# Editing a helical minibinder against Acidithiobacillus single-stranded DNA-binding protein

The surface covered by the binder lay across several beta strands and adjoining loops of the single-stranded DNA-binding protein from Acidithiobacillus. The binder was a helical protein of 88 residues.

Target sequence: MFSKNNAEVIGFLGNDPEVRYSPSGNGVANLRVATSERRKNKDGDYEDHTEWHAVVVLGKQVEHVAKLRKGAYILVEGRLQTRKWQDKEGADRYTTEIVANRVGFLEKKSATDADNEPASEEEGF

Starting binder sequence: GFIERQIENFSKNDLQRNIMQKLEMAKEDGMNEKDLKELKELLLEMYFDRELDFLKKNSNKSEKELKKLFFEISEEAVDKALEKVLSQ

Nothing was measured experimentally; all structures and binding effects were computational predictions. Each design was made from, and compared with, the best one so far, called the working design. All edits were to the binder.

## Design 1: methionine in place of Tyr47

Methionine at position 47, in helix 2, was predicted to impair binding. Neither this design nor the starting one could be placed reliably on the target, so no contacts could explain the result.

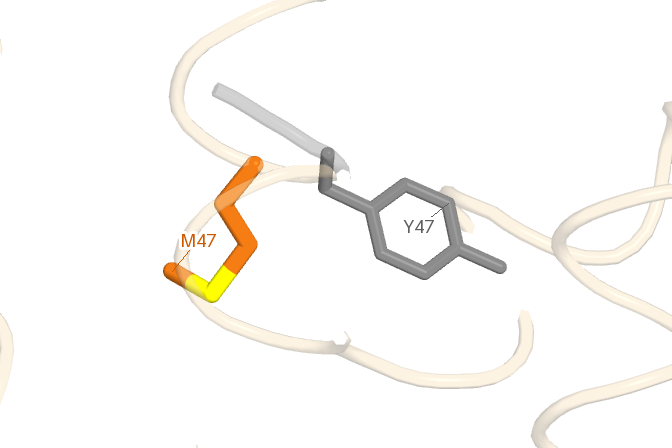
Methionine (orange) in place of Tyr47 (gray, overlaid from the old binder), with no target residue (blue in other close-ups) near enough to draw. In every panel, a dashed line is a polar contact in that particular model; the discussion ignores those that don't recur across predictions.

## Design 2: asparagine in place of Asp29, isoleucine in place of Leu42

With these two edits, the binder was predicted to bind far better, and it became the working design. It now had a well-defined position on the target. Ile42, in helix 2, packed against the target's Arg20, Tyr21, Ser22 and Val28, whereas Asn29, in helix 1, only grazed target Asn101. Isoleucine branches closer to the backbone than leucine and may have fitted this patch better, but this design alone could not separate the edits.

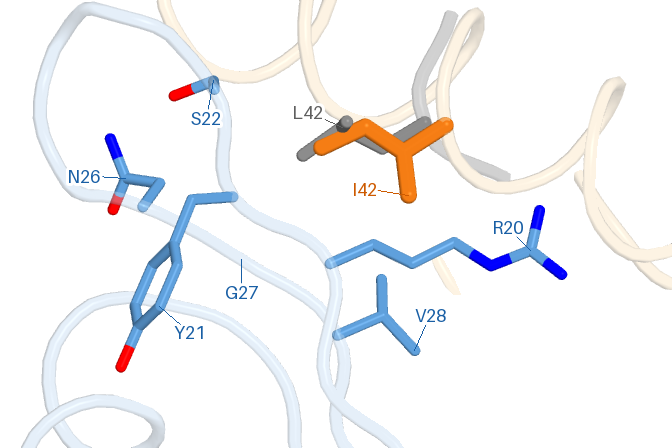
Isoleucine in place of Leu42, with target Arg20, Tyr21, Ser22 and Val28.

## Design 3: serine in place of Glu28

The design with serine at position 28 was predicted to bind much more weakly. Glu28, in helix 1, had formed a salt bridge with target Arg79, which the short, neutral serine scarcely reached. The binder's Asn29 gained a hydrogen bond to target Asn101, but contacts with target Gln81, Asn26 and Ser24 disappeared.

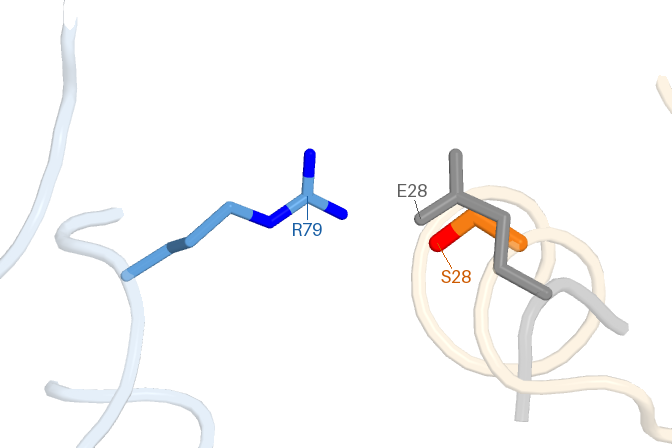
Serine in place of Glu28, with target Arg79.

## Design 4: methionine in place of Glu28

Methionine at the same position was predicted to impair binding severely. It too gave up the salt bridge to target Arg79, and the binder's Tyr47 and Phe54 lost their packing. Since neither a short nor a long neutral side chain could stand in for glutamate, the negative charge was probably what mattered.

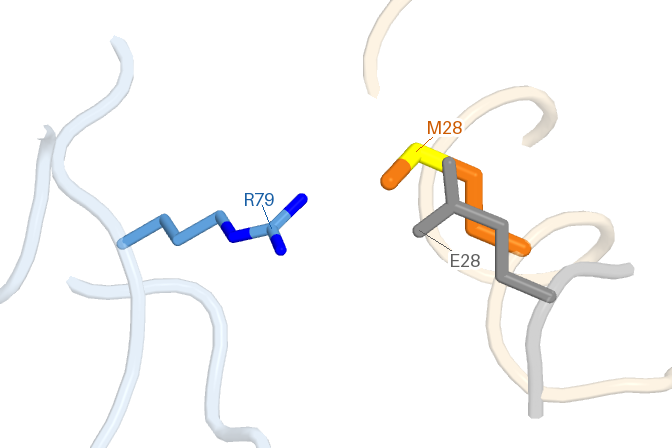
Methionine in place of Glu28, with target Arg79.

## Design 5: aspartate in place of Asn18

Aspartate at position 18, in helix 1, was predicted to improve binding and was carried forward. Like asparagine, it lay against target Arg83, whose positive charge may have favored an acidic neighbor. However, no salt bridge appeared, the new charge sat near the target's acidic Glu97, and hydrogen bonds elsewhere were lost. The contacts did not clearly explain the gain.

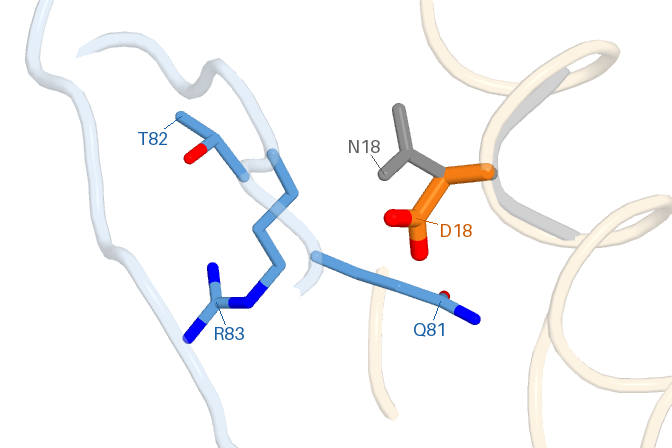
Aspartate in place of Asn18, with target Gln81, Thr82 and Arg83.

## Design 6: phenylalanine in place of Asp35, glycine in place of Asp53

This design, with both edits in helix 2, was predicted to bind far worse and no longer had a reliable bound structure. Asp35 had hydrogen-bonded to target Ser24 and Asn26, and Asp53 had rested against target Lys88. Phenylalanine lacks a polar side chain, and glycine tends to destabilize helices, so either edit could have been responsible.

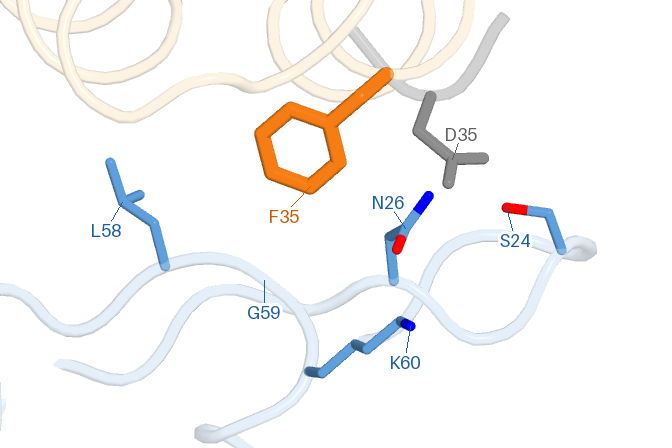
Phenylalanine in place of Asp35, with target Ser24, Asn26 and Lys60.

## Design 7: glutamine in place of Glu45

With glutamine at position 45, in helix 2, the binder was predicted to bind more weakly. Both side chains made only marginal contact with target Arg20, leaving the result unexplained by direct interactions. Removing the charge may have cost some longer-range attraction.

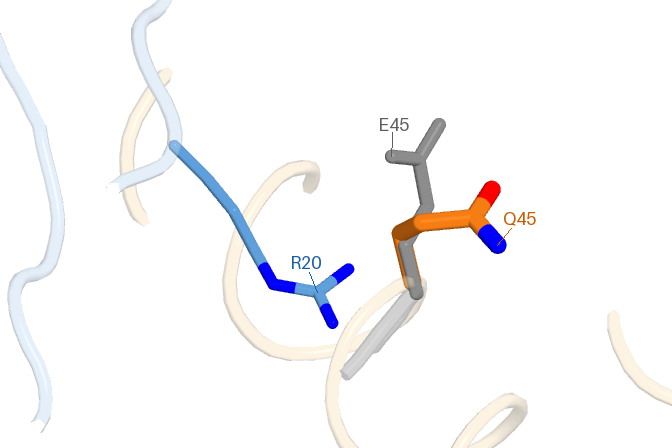
Glutamine in place of Glu45, with target Arg20.

## Design 8: methionine in place of Lys22

The binder carrying methionine at position 22 was predicted to bind more tightly and became the working design. Lys22, in helix 1, had lain against target Val56 and Val99 while forming a salt bridge with Glu97. Methionine gave up that bridge, kept both valine contacts and added target Leu58 and Gln81. This largely hydrophobic patch apparently suited a flexible nonpolar chain, which is less costly to remove from water than a charged one. The binder's Asp18 also ceased to sit close to target Glu97.

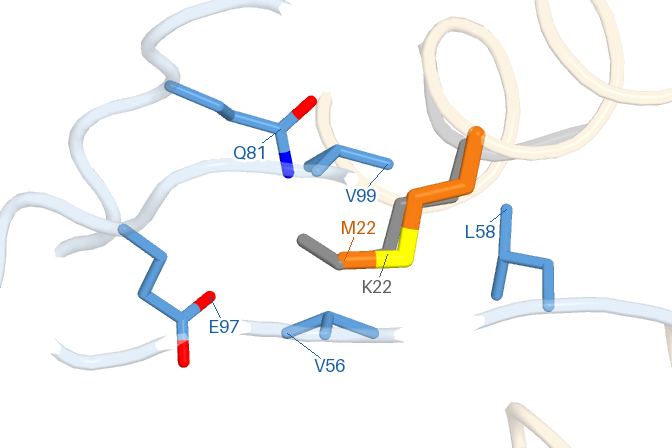
Methionine in place of Lys22, with target Val56, Leu58, Gln81, Glu97 and Val99.

## Design 9: serine in place of Tyr47, phenylalanine in place of Arg50

Together, these helix 2 edits were predicted to impair binding greatly. Arg50 had made a hydrogen bond to target Asn30 and a salt bridge to target Glu97; phenylalanine kept only its packing against target Arg83. Tyr47 had brushed target Gln81 and Arg83, while serine made no lasting contact. Arginine's polar interactions were the more conspicuous loss, although both edits may have contributed.

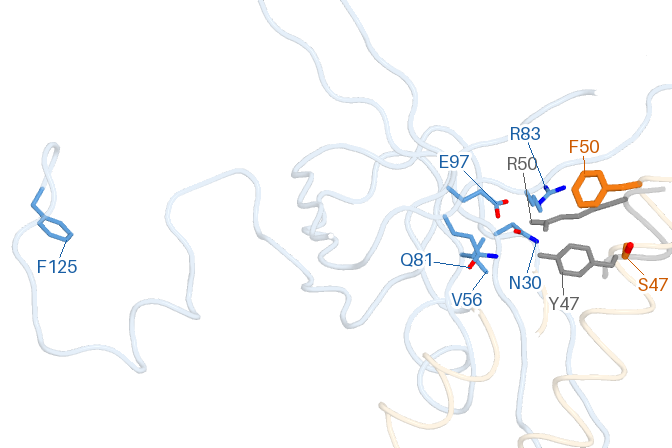
Serine in place of Tyr47 and phenylalanine in place of Arg50, with target Asn30, Gln81, Arg83 and Glu97.

## Design 10: aspartate in place of Asn29

Restoring aspartate at position 29 was predicted to leave binding about the same, and the working design kept asparagine. A hydrogen bond to target Asn101 dwindled to a faint contact, apparently at little cost. This suggested that Ile42 had supplied most of the gain in design 2, though other positions had changed since.

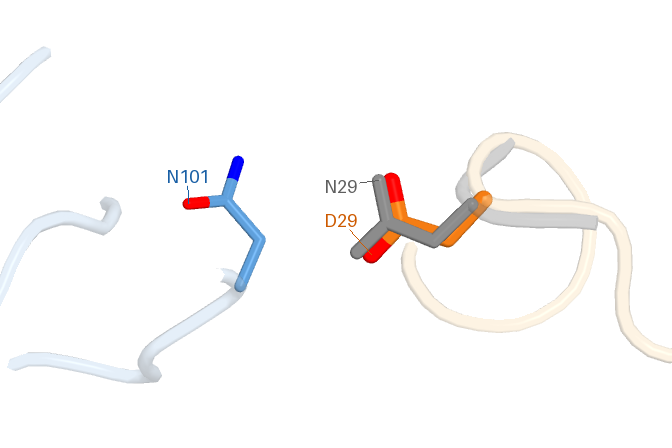
Aspartate in place of Asn29, with target Asn101.

## Design 11: phenylalanine in place of Leu43

Phenylalanine at position 43, in helix 2, gave a design predicted to bind much worse. Leucine had only skimmed target Val28 and Leu58. The larger ring packed against Leu58, but the binder's Met22 lost contact with both that residue and target Val56. The added bulk probably crowded a useful neighbor off the hydrophobic patch.

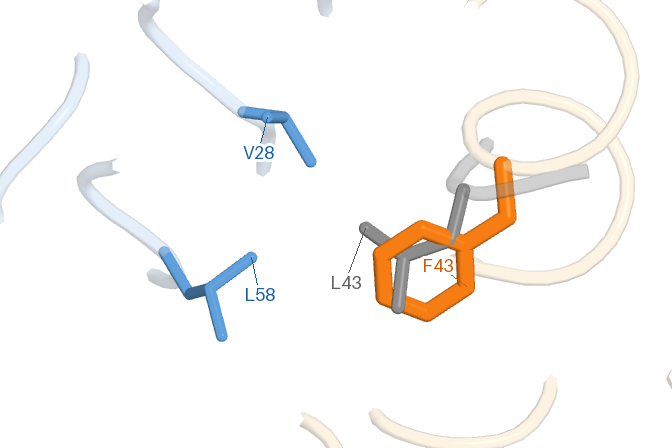
Phenylalanine in place of Leu43, with target Val28 and Leu58.

## Design 12: leucine in place of Arg50

With leucine at position 50, the binder was predicted to bind far more weakly. Leucine still rested on target Arg83 and removed a close pairing of positive charges, but it could not bond to target Asn30 or Glu97. The binder's Met46 also lost its packing against target Val28. Arginine's polar interactions seemed to outweigh any repulsion.

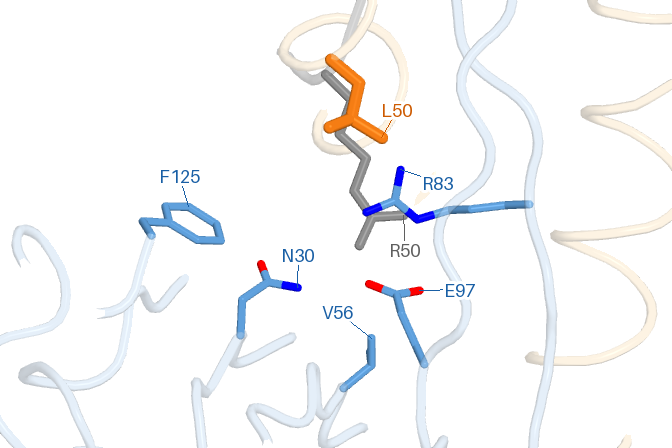
Leucine in place of Arg50, with target Asn30, Arg83 and Glu97.

## Design 13: leucine in place of Asp18

Leucine at position 18 was predicted to impair binding sharply. Aspartate by now made only light contact with target Gln81, Thr82 and Arg83, whereas leucine packed against Gln81 and Arg83 and made a backbone hydrogen bond to Gln81. These closer contacts did not explain the loss. As in design 5, a negative charge near target Arg83 may have been useful.

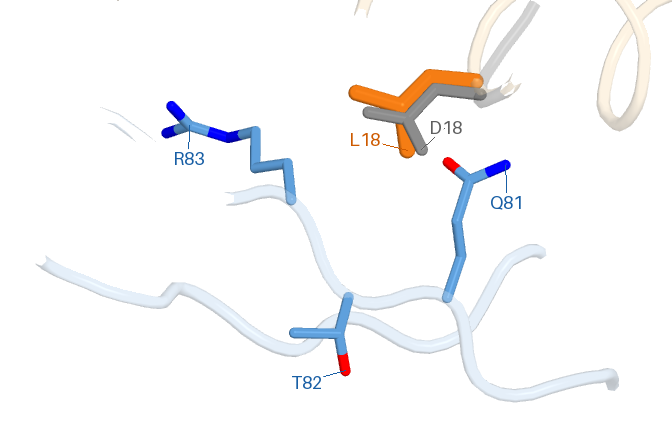
Leucine in place of Asp18, with target Gln81, Thr82 and Arg83.

## Design 14: asparagine in place of Gln21, leucine in place of Arg50

The design combining these edits was predicted to bind worse. In helix 1, the shorter Asn21 retained little of glutamine's packing against target Gln81, and Leu50 again lacked the bonds to target Asn30 and Glu97. The setback was smaller than with Leu50 alone, for reasons the contacts did not reveal.

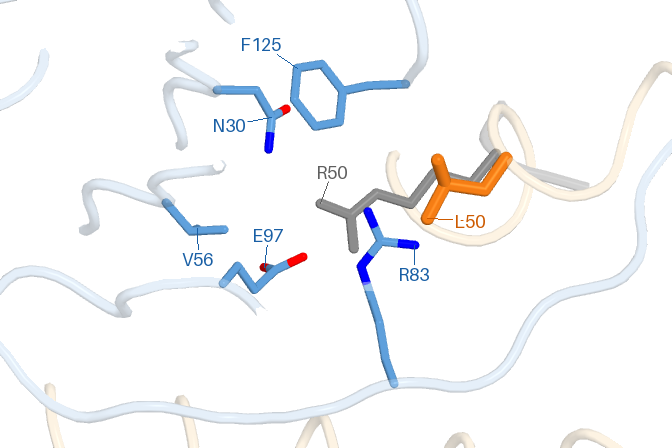
Leucine in place of Arg50, with target Asn30, Val56, Arg83 and Glu97.

## Design 15: glutamate in place of Arg50

Reversing the charge at position 50 with glutamate was predicted to impair binding. Glutamate formed a salt bridge with target Arg83 but forfeited arginine's bonds to target Asn30 and Glu97. The new bridge may have offered partial compensation, since the penalty was milder than for leucine alone.

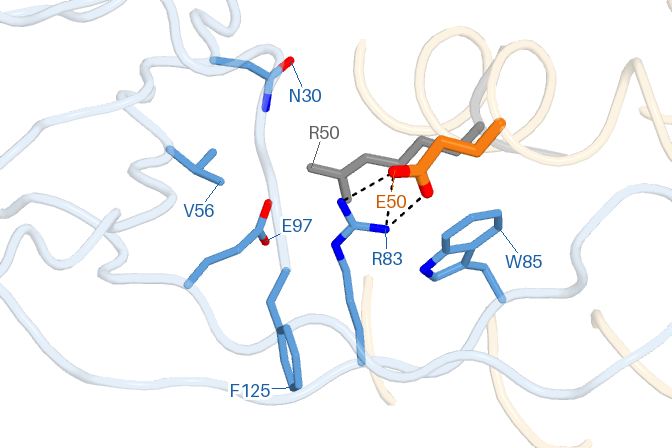
Glutamate in place of Arg50, with target Asn30, Arg83, Trp85 and Glu97.

## Design 16: histidine in place of Asp35

Given histidine at position 35, the binder was predicted to bind much more weakly. Asp35 had a salt bridge with target Lys60 and a backbone hydrogen bond to target Asn26. Histidine, bulkier and mostly neutral, merely lay against Asn26. A preference for a small acidic residue here would also fit design 6.

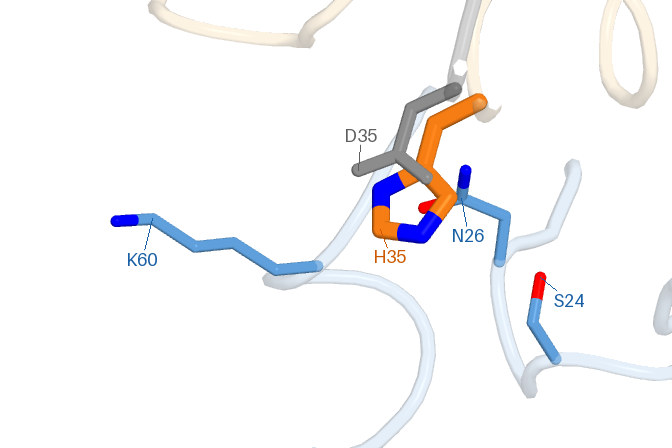
Histidine in place of Asp35, with target Ser24, Asn26 and Lys60.

## Design 17: alanine in place of Glu28, glutamine in place of Ile42

This pair of edits produced a design predicted to bind far worse. Alanine lost the salt bridge to target Arg79. Glutamine hydrogen-bonded to the backbone of target Tyr21 but gave up isoleucine's packing against target Gly27 and Val28. Earlier results at position 28 suggested that losing glutamate could suffice, so the effect of Gln42 remained uncertain.

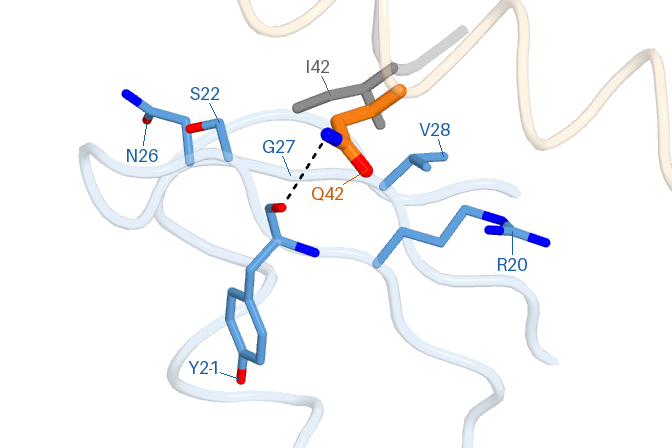
Glutamine in place of Ile42, with target Tyr21, Ser22, Gly27 and Val28.

## The final design

Design 8 was the best overall, carrying Asp18, Met22, Asn29 and Ile42. It was predicted to bind far better than the starting binder, with a confidently modelled interface.

Final binder sequence: GFIERQIENFSKNDLQRDIMQMLEMAKENGMNEKDLKELKEILLEMYFDRELDFLKKNSNKSEKELKKLFFEISEEAVDKALEKVLSQ

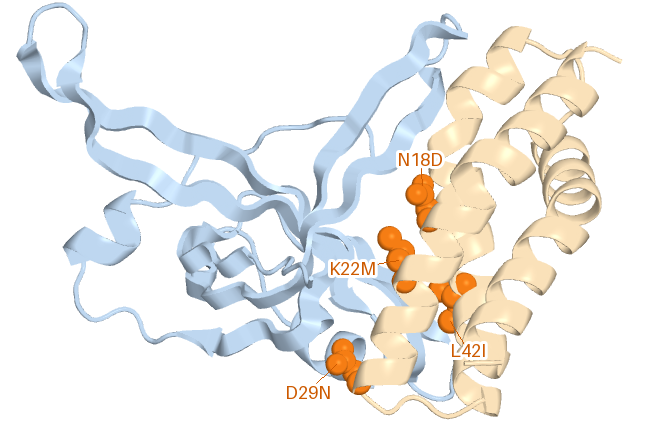
The final complex, with the target pale blue, the binder pale orange and side chains that differ from the start as orange spheres.

## What this target wants from a binder

The predictions favored well-fitted nonpolar side chains at two binder positions: methionine at 22, against target Val56, Leu58 and Val99, and probably isoleucine at 42, against target Ser22, Gly27 and Val28. Around these, they favored matched charges, with the binder's Glu28 facing target Arg79, its Asp35 facing target Lys60, and its Arg50 reaching target Glu97 and Asn30. Acidic residues were also preferred at binder positions 18 and 45 despite little direct contact, while position 29 accepted asparagine or aspartate.

The predictions argued against replacing these charges, even in exchange for closer packing, and against an aromatic ring at binder position 43, where extra bulk appeared to compete with Met22.